An asparagine at the end of a helix marked one edge of the site on our target, a bacterial N-acetyltransferase. Beside it lay a stretch of loops and aromatic side chains, and against this surface sat a nanobody.

The target sequence was: MEGEFYIATEREKMDTPFIHKYLSENSYWAKGRTMELVLKSMENSLCFGVFNKNDQQVAFARLVTDYVVFAWLMDVFVDSEYASQGIGKMLVRHIVQLPELRNVNGIGLRTNDAHGFYEKFGFEKISEPQTWMLRKNK

The nanobody began as: EVQLVESGGGLVQAGGSLRLSCAASGSNLSISWTRWYRQAPGKQRELVASISGGGNTNYVDSVKGRFTISRDNAENTLYLQMNSLKPEDTAVYYCWDVPNELTEDVYWGQGTQVTVSS

Here is the predicted structure of the unmutated complex.
Amino acid sequence: MEGEFYIATEREKMDTPFIHKYLSENSYWAKGRTMELVLKSMENSLCFGVFNKNDQQVAFARLVTDYVVFAWLMDVFVDSEYASQGIGKMLVRHIVQLPELRNVNGIGLRTNDAHGFYEKFGFEKISEPQTWMLRKNK
Amino acid sequence: EVQLVESGGGLVQAGGSLRLSCAASGSNLSISWTRWYRQAPGKQRELVASISGGGNTNYVDSVKGRFTISRDNAENTLYLQMNSLKPEDTAVYYCWDVPNELTEDVYWGQGTQVTVSS
């Protein structure tokens, strides 16, 4: 990246209308999420925004972590108007290299169609799925 | 690799209808972000309609109420239903796809010609 984009984590820099619109209206995983729930999820996550030279937000991700045991990467997206500019790579590289996660064994995520992308950063399908359990609330 | 193949273009009289299709391989259109663009002679390519991974649709003002973007998950095919066609709609129509939320790659179809006679 030629310095056209930068990453920031300050909550006051996050464009919450932009983030909410993408997650609620355009994502396949968070359709219908309210602004209240988006804000609550951000309050409980380490948030990452990618910004252009005009300080407009073009990508987002959040990490749910206790910095000791658990880290889960969620709500990753890049604005489709900024396609093919390496923004997704920049964002995920930054996150997997965070020194704050030095004690955590790894970062988990779920994806329907981006496996090949994440594999370039060392993500693998879970090798022992039988040790994972889920209780659905619905 | 993602491949997009448009079909359904042709010559039609003003006021008529056409349905364009875009058959995809290598991308799951049910969750990807897909769009129709068009390019009239001597003009820049312009957005016509989009459907997001979550199913939210958007249209350029000049086609609202006349065009409908949709997709068929079973056939992995994007559609553009064009009603009340006008000579101004004459263009090559292109399918556009971004397969996932990371937005690293963009794919274009070859285009299909729509000609609306007055």

Every structure and outcome here came from computation, and no affinity was measured. Numbering runs sequentially along each chain, without an antibody scheme.

In the starting model, the binder's CDR2 hydrogen-bonded to that asparagine, target N26. CDR1 lay against target Y22, Y28 and S80, while CDR3 followed the loop from target V78 to S84 and reached F117. Each candidate was compared with the baseline, the best design up to that point.

The first candidate combined W33S and E101F in the binder. From the prediction, it seemed that affinity ended up far lower. W33 had rested against target Y22, N26 and S80, and E101 against W29 and F77, with a backbone hydrogen bond to V78. The candidate could not be placed reliably, and neither substitution could be blamed alone. Both were dropped.

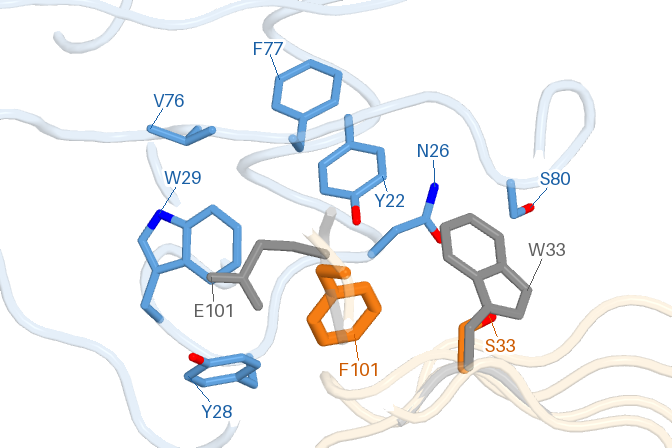
W33S and E101F are laid onto the earlier pose near target Y22, N26, W29 and F77, with old side chains gray, new ones orange and target residues blue. The close-ups each come from a single predicted structure, whose polar contacts are dashed; a bond that most other predictions lack is treated as absent in the text.

Next came I31Y, which was neutral as far as predicted binding went. Isoleucine had touched target Y28 and D113, and the larger tyrosine also reached N112. That reach brought no clear benefit, so the baseline stood.

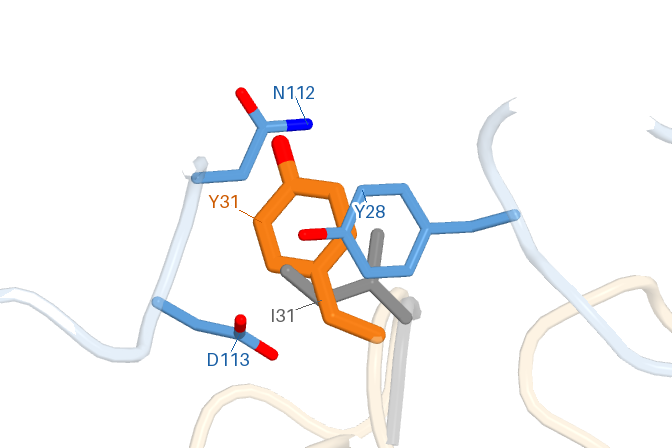
I31Y is shown with target Y28, N112 and D113.

I31L with N56R earned the computed verdict of probably a far worse binder. Binder I31 had met target Y28 and D113, while N56 had leaned on E25 and hydrogen-bonded to N26. No trustworthy pose emerged to show what replaced those contacts, and the pair was discarded.

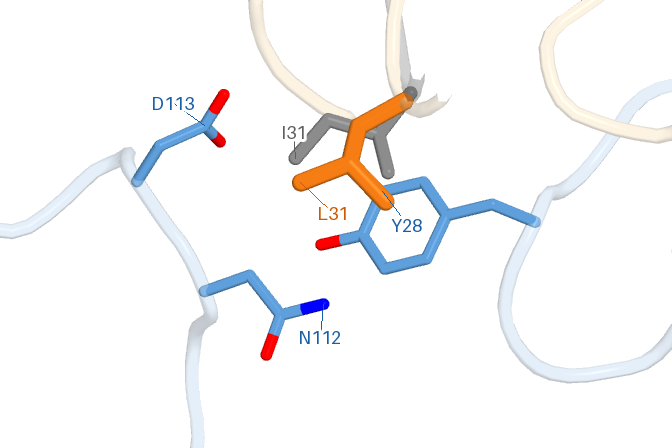
I31L appears beside target Y28, N112 and D113.

For W33F, our model estimated diminished binding. Phenylalanine kept an aromatic ring, yet the candidate found no dependable placement. Perhaps it took tryptophan's broader ring system to span target Y22, N26 and S80, which would also fit the earlier serine candidate. Tryptophan stayed.

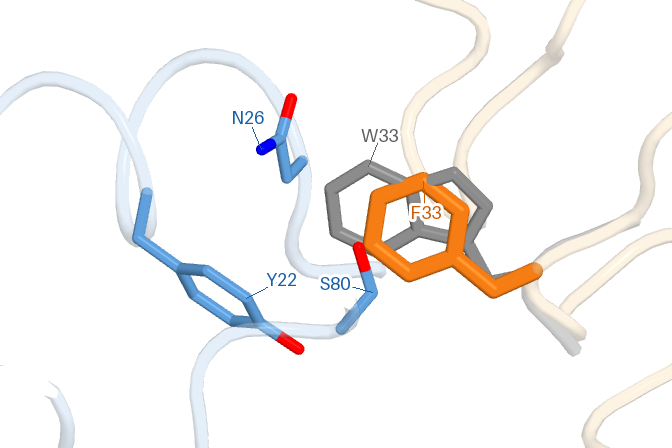
W33F is shown among target Y22, N26 and S80.

L102M seemed to leave predicted affinity where it was. Leucine had lain against target F117 and Y118; methionine kept F117 and exchanged Y118 for V76 and G88. Next door, binder T103 lost its hydrogen bond to target V78 and its contact with S80. Either hydrophobic side chain apparently served, and leucine was retained.

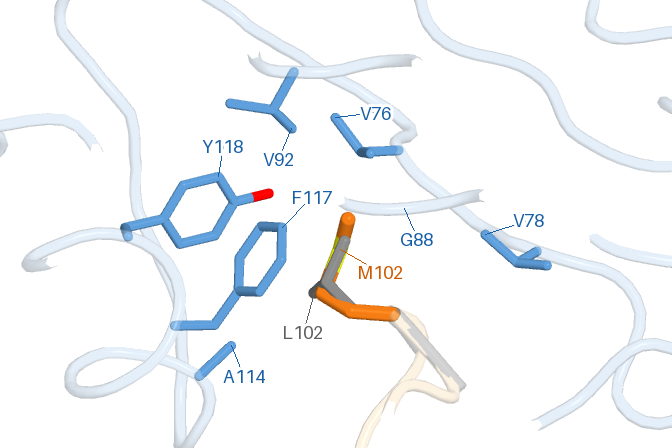
L102M is drawn with target V76, G88, F117 and Y118.

T103G was beneficial where modelled binding was concerned. Threonine had touched target V78, S80 and A83 and hydrogen-bonded to the V78 backbone. Glycine kept only the backbone bond to S84. Binder V98 gained contact with target A83, while E104 lost its backbone bond to S84. The contacts alone did not explain the gain, though the branched threonine may have fitted awkwardly. This became the baseline.

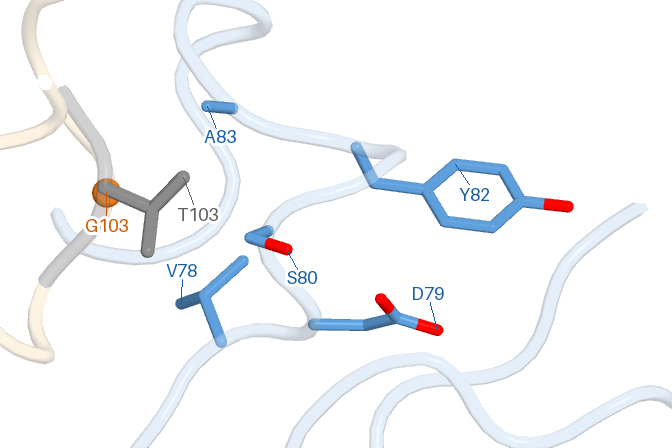
T103G is shown beside target V78, S80 and A83.

I31Y together with G103S was judged by the model as probably a better binder. Tyrosine met target Y28, N112 and D113, as isoleucine by now did too. Serine kept the S84 bond, hydrogen-bonded to the target V78 backbone, and touched V78 and A83. Elsewhere, binder V98 reached target S80, E101 settled against Y28, and E104 recovered its S84 bond. Serine plausibly offered threonine's hydroxyl without its bulk, but neither substitution was tested alone on this baseline. Both were carried forward.

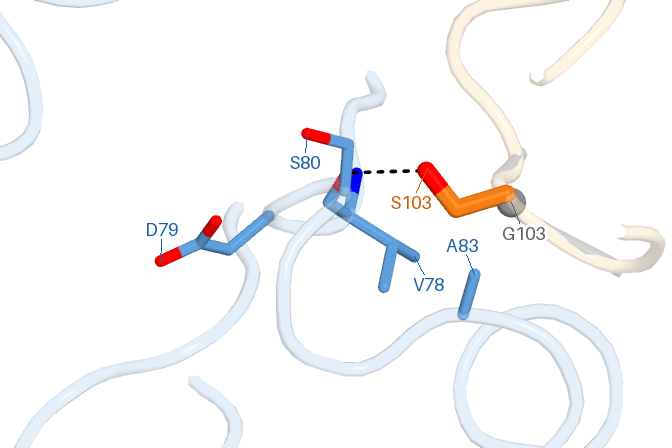
G103S is drawn with target V78, S80 and A83.

With N28G, our model estimated a steep fall in binding. The binder's asparagine had only grazed target D113, yet the glycine candidate had no reliable pose. So faint a contact could hardly account for that; glycine may have made CDR1 too flexible. The substitution was dropped.

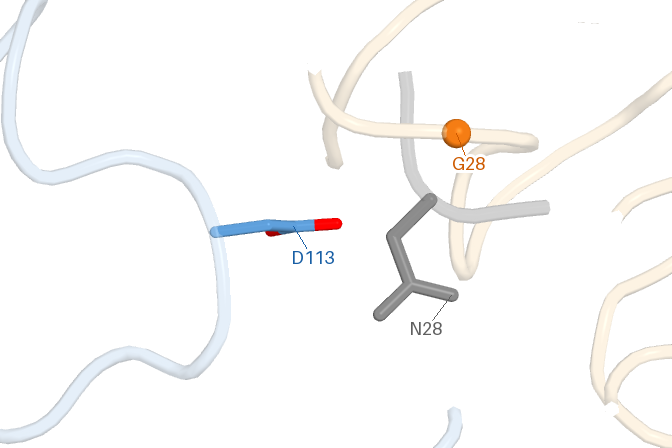
N28G appears near target D113.

S52R appeared to leave computed affinity much lower. Serine had hydrogen-bonded to both the backbone and side chain of target N26, and arginine lost the backbone bond. Binder N56 switched from target N26 to the E25 backbone, E101 lost a hydrogen bond to Y28, and V98 left S80. A long side chain probably disrupted a closely fitted polar network, and serine stayed.

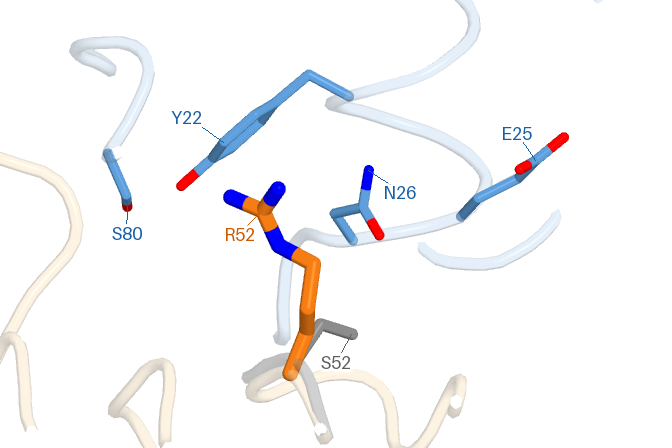
S52R is shown with target Y22, E25, N26 and S80.

G53P, as far as expected binding went, was beneficial. Glycine's backbone hydrogen bond to target N26 gave way to glancing contacts with Y22, N26 and Y28. Binder N100 regained contact with target A114, while V98 lost S80. Those exchanges offered no clear explanation, but proline restricts the backbone and may have held CDR2 in a suitable shape. It joined the baseline.

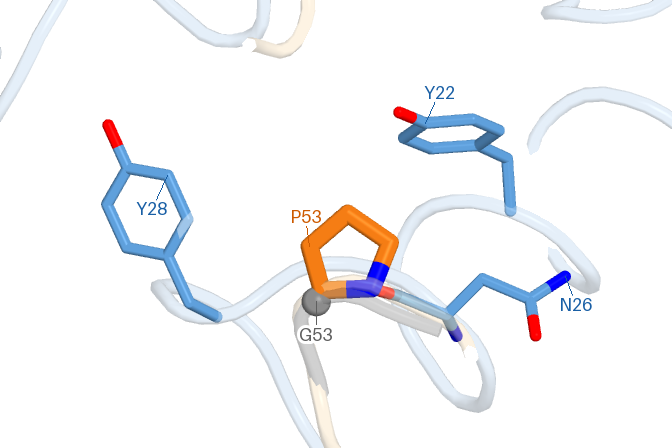
G53P is drawn beside target Y22, N26 and Y28.

For S52K, the prediction read: probably a much worse binder. Lysine still lay against target N26 but made none of serine's hydrogen bonds, and binder N56 again shifted from N26 to the E25 backbone. As with arginine, a long, positive side chain seemed ill suited here. The baseline held.

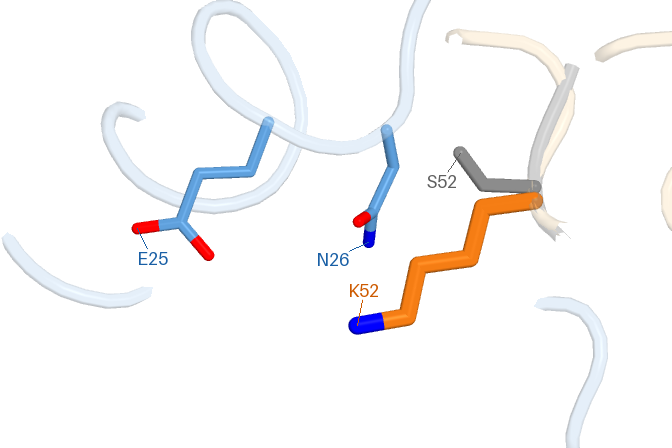
S52K appears with target E25 and N26.

Y31W and S103D came together, and our model estimated sharply diminished binding. Tryptophan kept tyrosine's partners. Aspartate left target V78, A83 and S84 for F117 and a salt bridge with K120. Binder E101 lost target Y28 and W29, and both it and W33 gained hydrogen bonds to Y22. This suggested a displaced CDR3, although the pairing prevented blaming aspartate alone. Neither was kept.

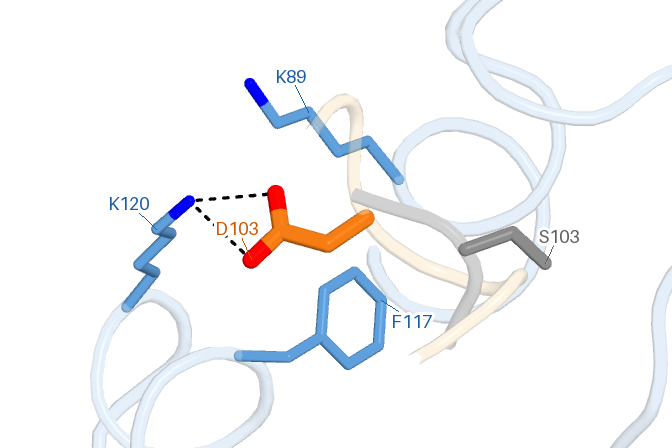
S103D is shown near target K89, F117 and K120, with the old binder laid onto the new pose.

N28Q with N100R seemed to leave predicted affinity far lower. Glutamine pressed against target D113, which asparagine had merely brushed, and arginine added D113 to the existing A114 contact. However, binder S52 lost its bond to the target N26 backbone, and E101 no longer rested against Y28. The local gains may have cost fit elsewhere, through either substitution or both. The pair was set aside.

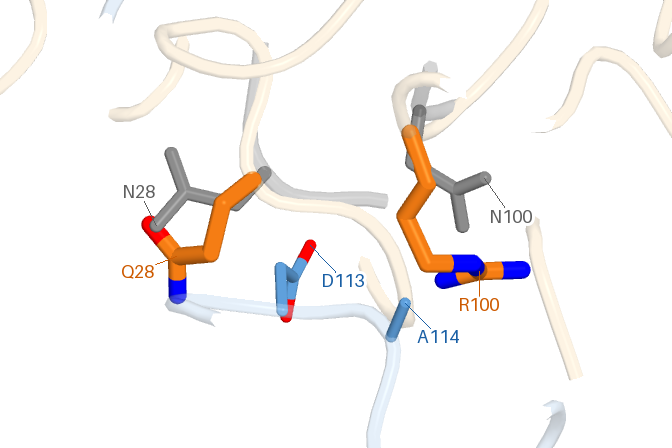
N28Q and N100R are drawn with target D113 and A114.

In terms of modelled binding, D105E was neutral. Aspartate had skimmed target A83 and S84, glutamate skimmed only S84, and binder V98 lost contact with A83. This peripheral position apparently accepted either acid, and aspartate remained.

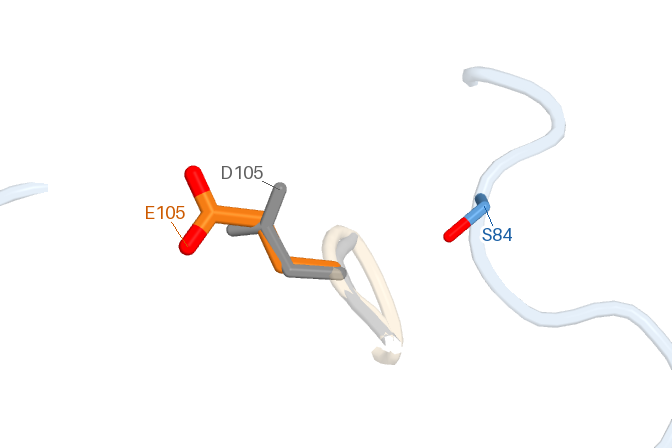
D105E appears next to target S84.

N56S came out of the calculation as probably a neutral change. Asparagine's hydrogen bond to target N26 was replaced by one from serine to the E25 backbone, and binder S52 lost its bond to the N26 side chain. The new bond may have offset the losses. The baseline was unchanged.

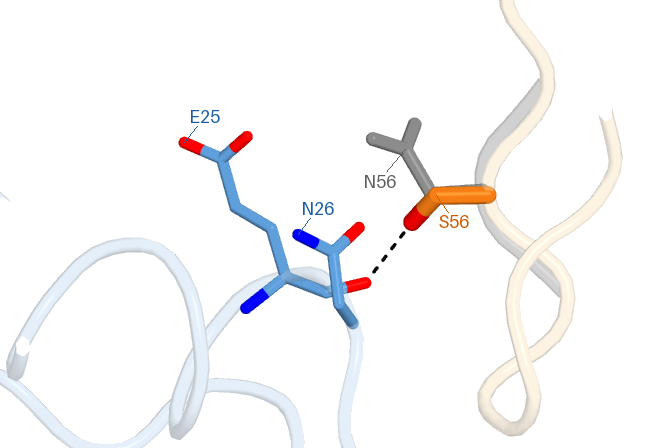
N56S is shown beside target E25 and N26.

The best design therefore carried I31Y, G53P and T103S, the last reached by way of glycine. It was predicted to bind far better than the start, with moderate confidence in its modelled interface.

Its sequence was: EVQLVESGGGLVQAGGSLRLSCAASGSNLSYSWTRWYRQAPGKQRELVASISPGGNTNYVDSVKGRFTISRDNAENTLYLQMNSLKPEDTAVYYCWDVPNELSEDVYWGQGTQVTVSS

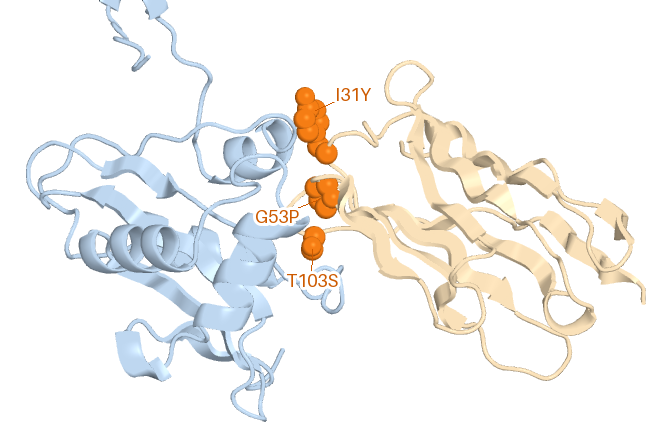
The whole final complex shows the target in pale blue and the binder in pale orange, with side chains that differ from the start as orange spheres.

So what did the predictions favor? Around target N26, they favored a broad tryptophan at binder position 33, a small hydrogen-bonding serine at 52 and proline at 53, with either asparagine or serine at 56. Binder Y31 covered target Y28, N112 and D113, though tyrosine showed no advantage alone. In CDR3, they favored a hydrophobic residue at 102 against target F117, and a small, unbranched one at 103 along the V78 to S84 loop. Binder R35 paired with target E81, E101 lay against W29 and F77, and E104 against K89 and F117, but none of these was varied alone.

The predictions argued against shrinking W33, placing long, positive side chains at 52, or putting glycine at 28, and less certainly against aspartate at 103. Above all, they favored side chains that fitted the binder's existing hold on target N26 and the V78 to S84 loop, since added contacts alone were no guarantee of better predicted binding.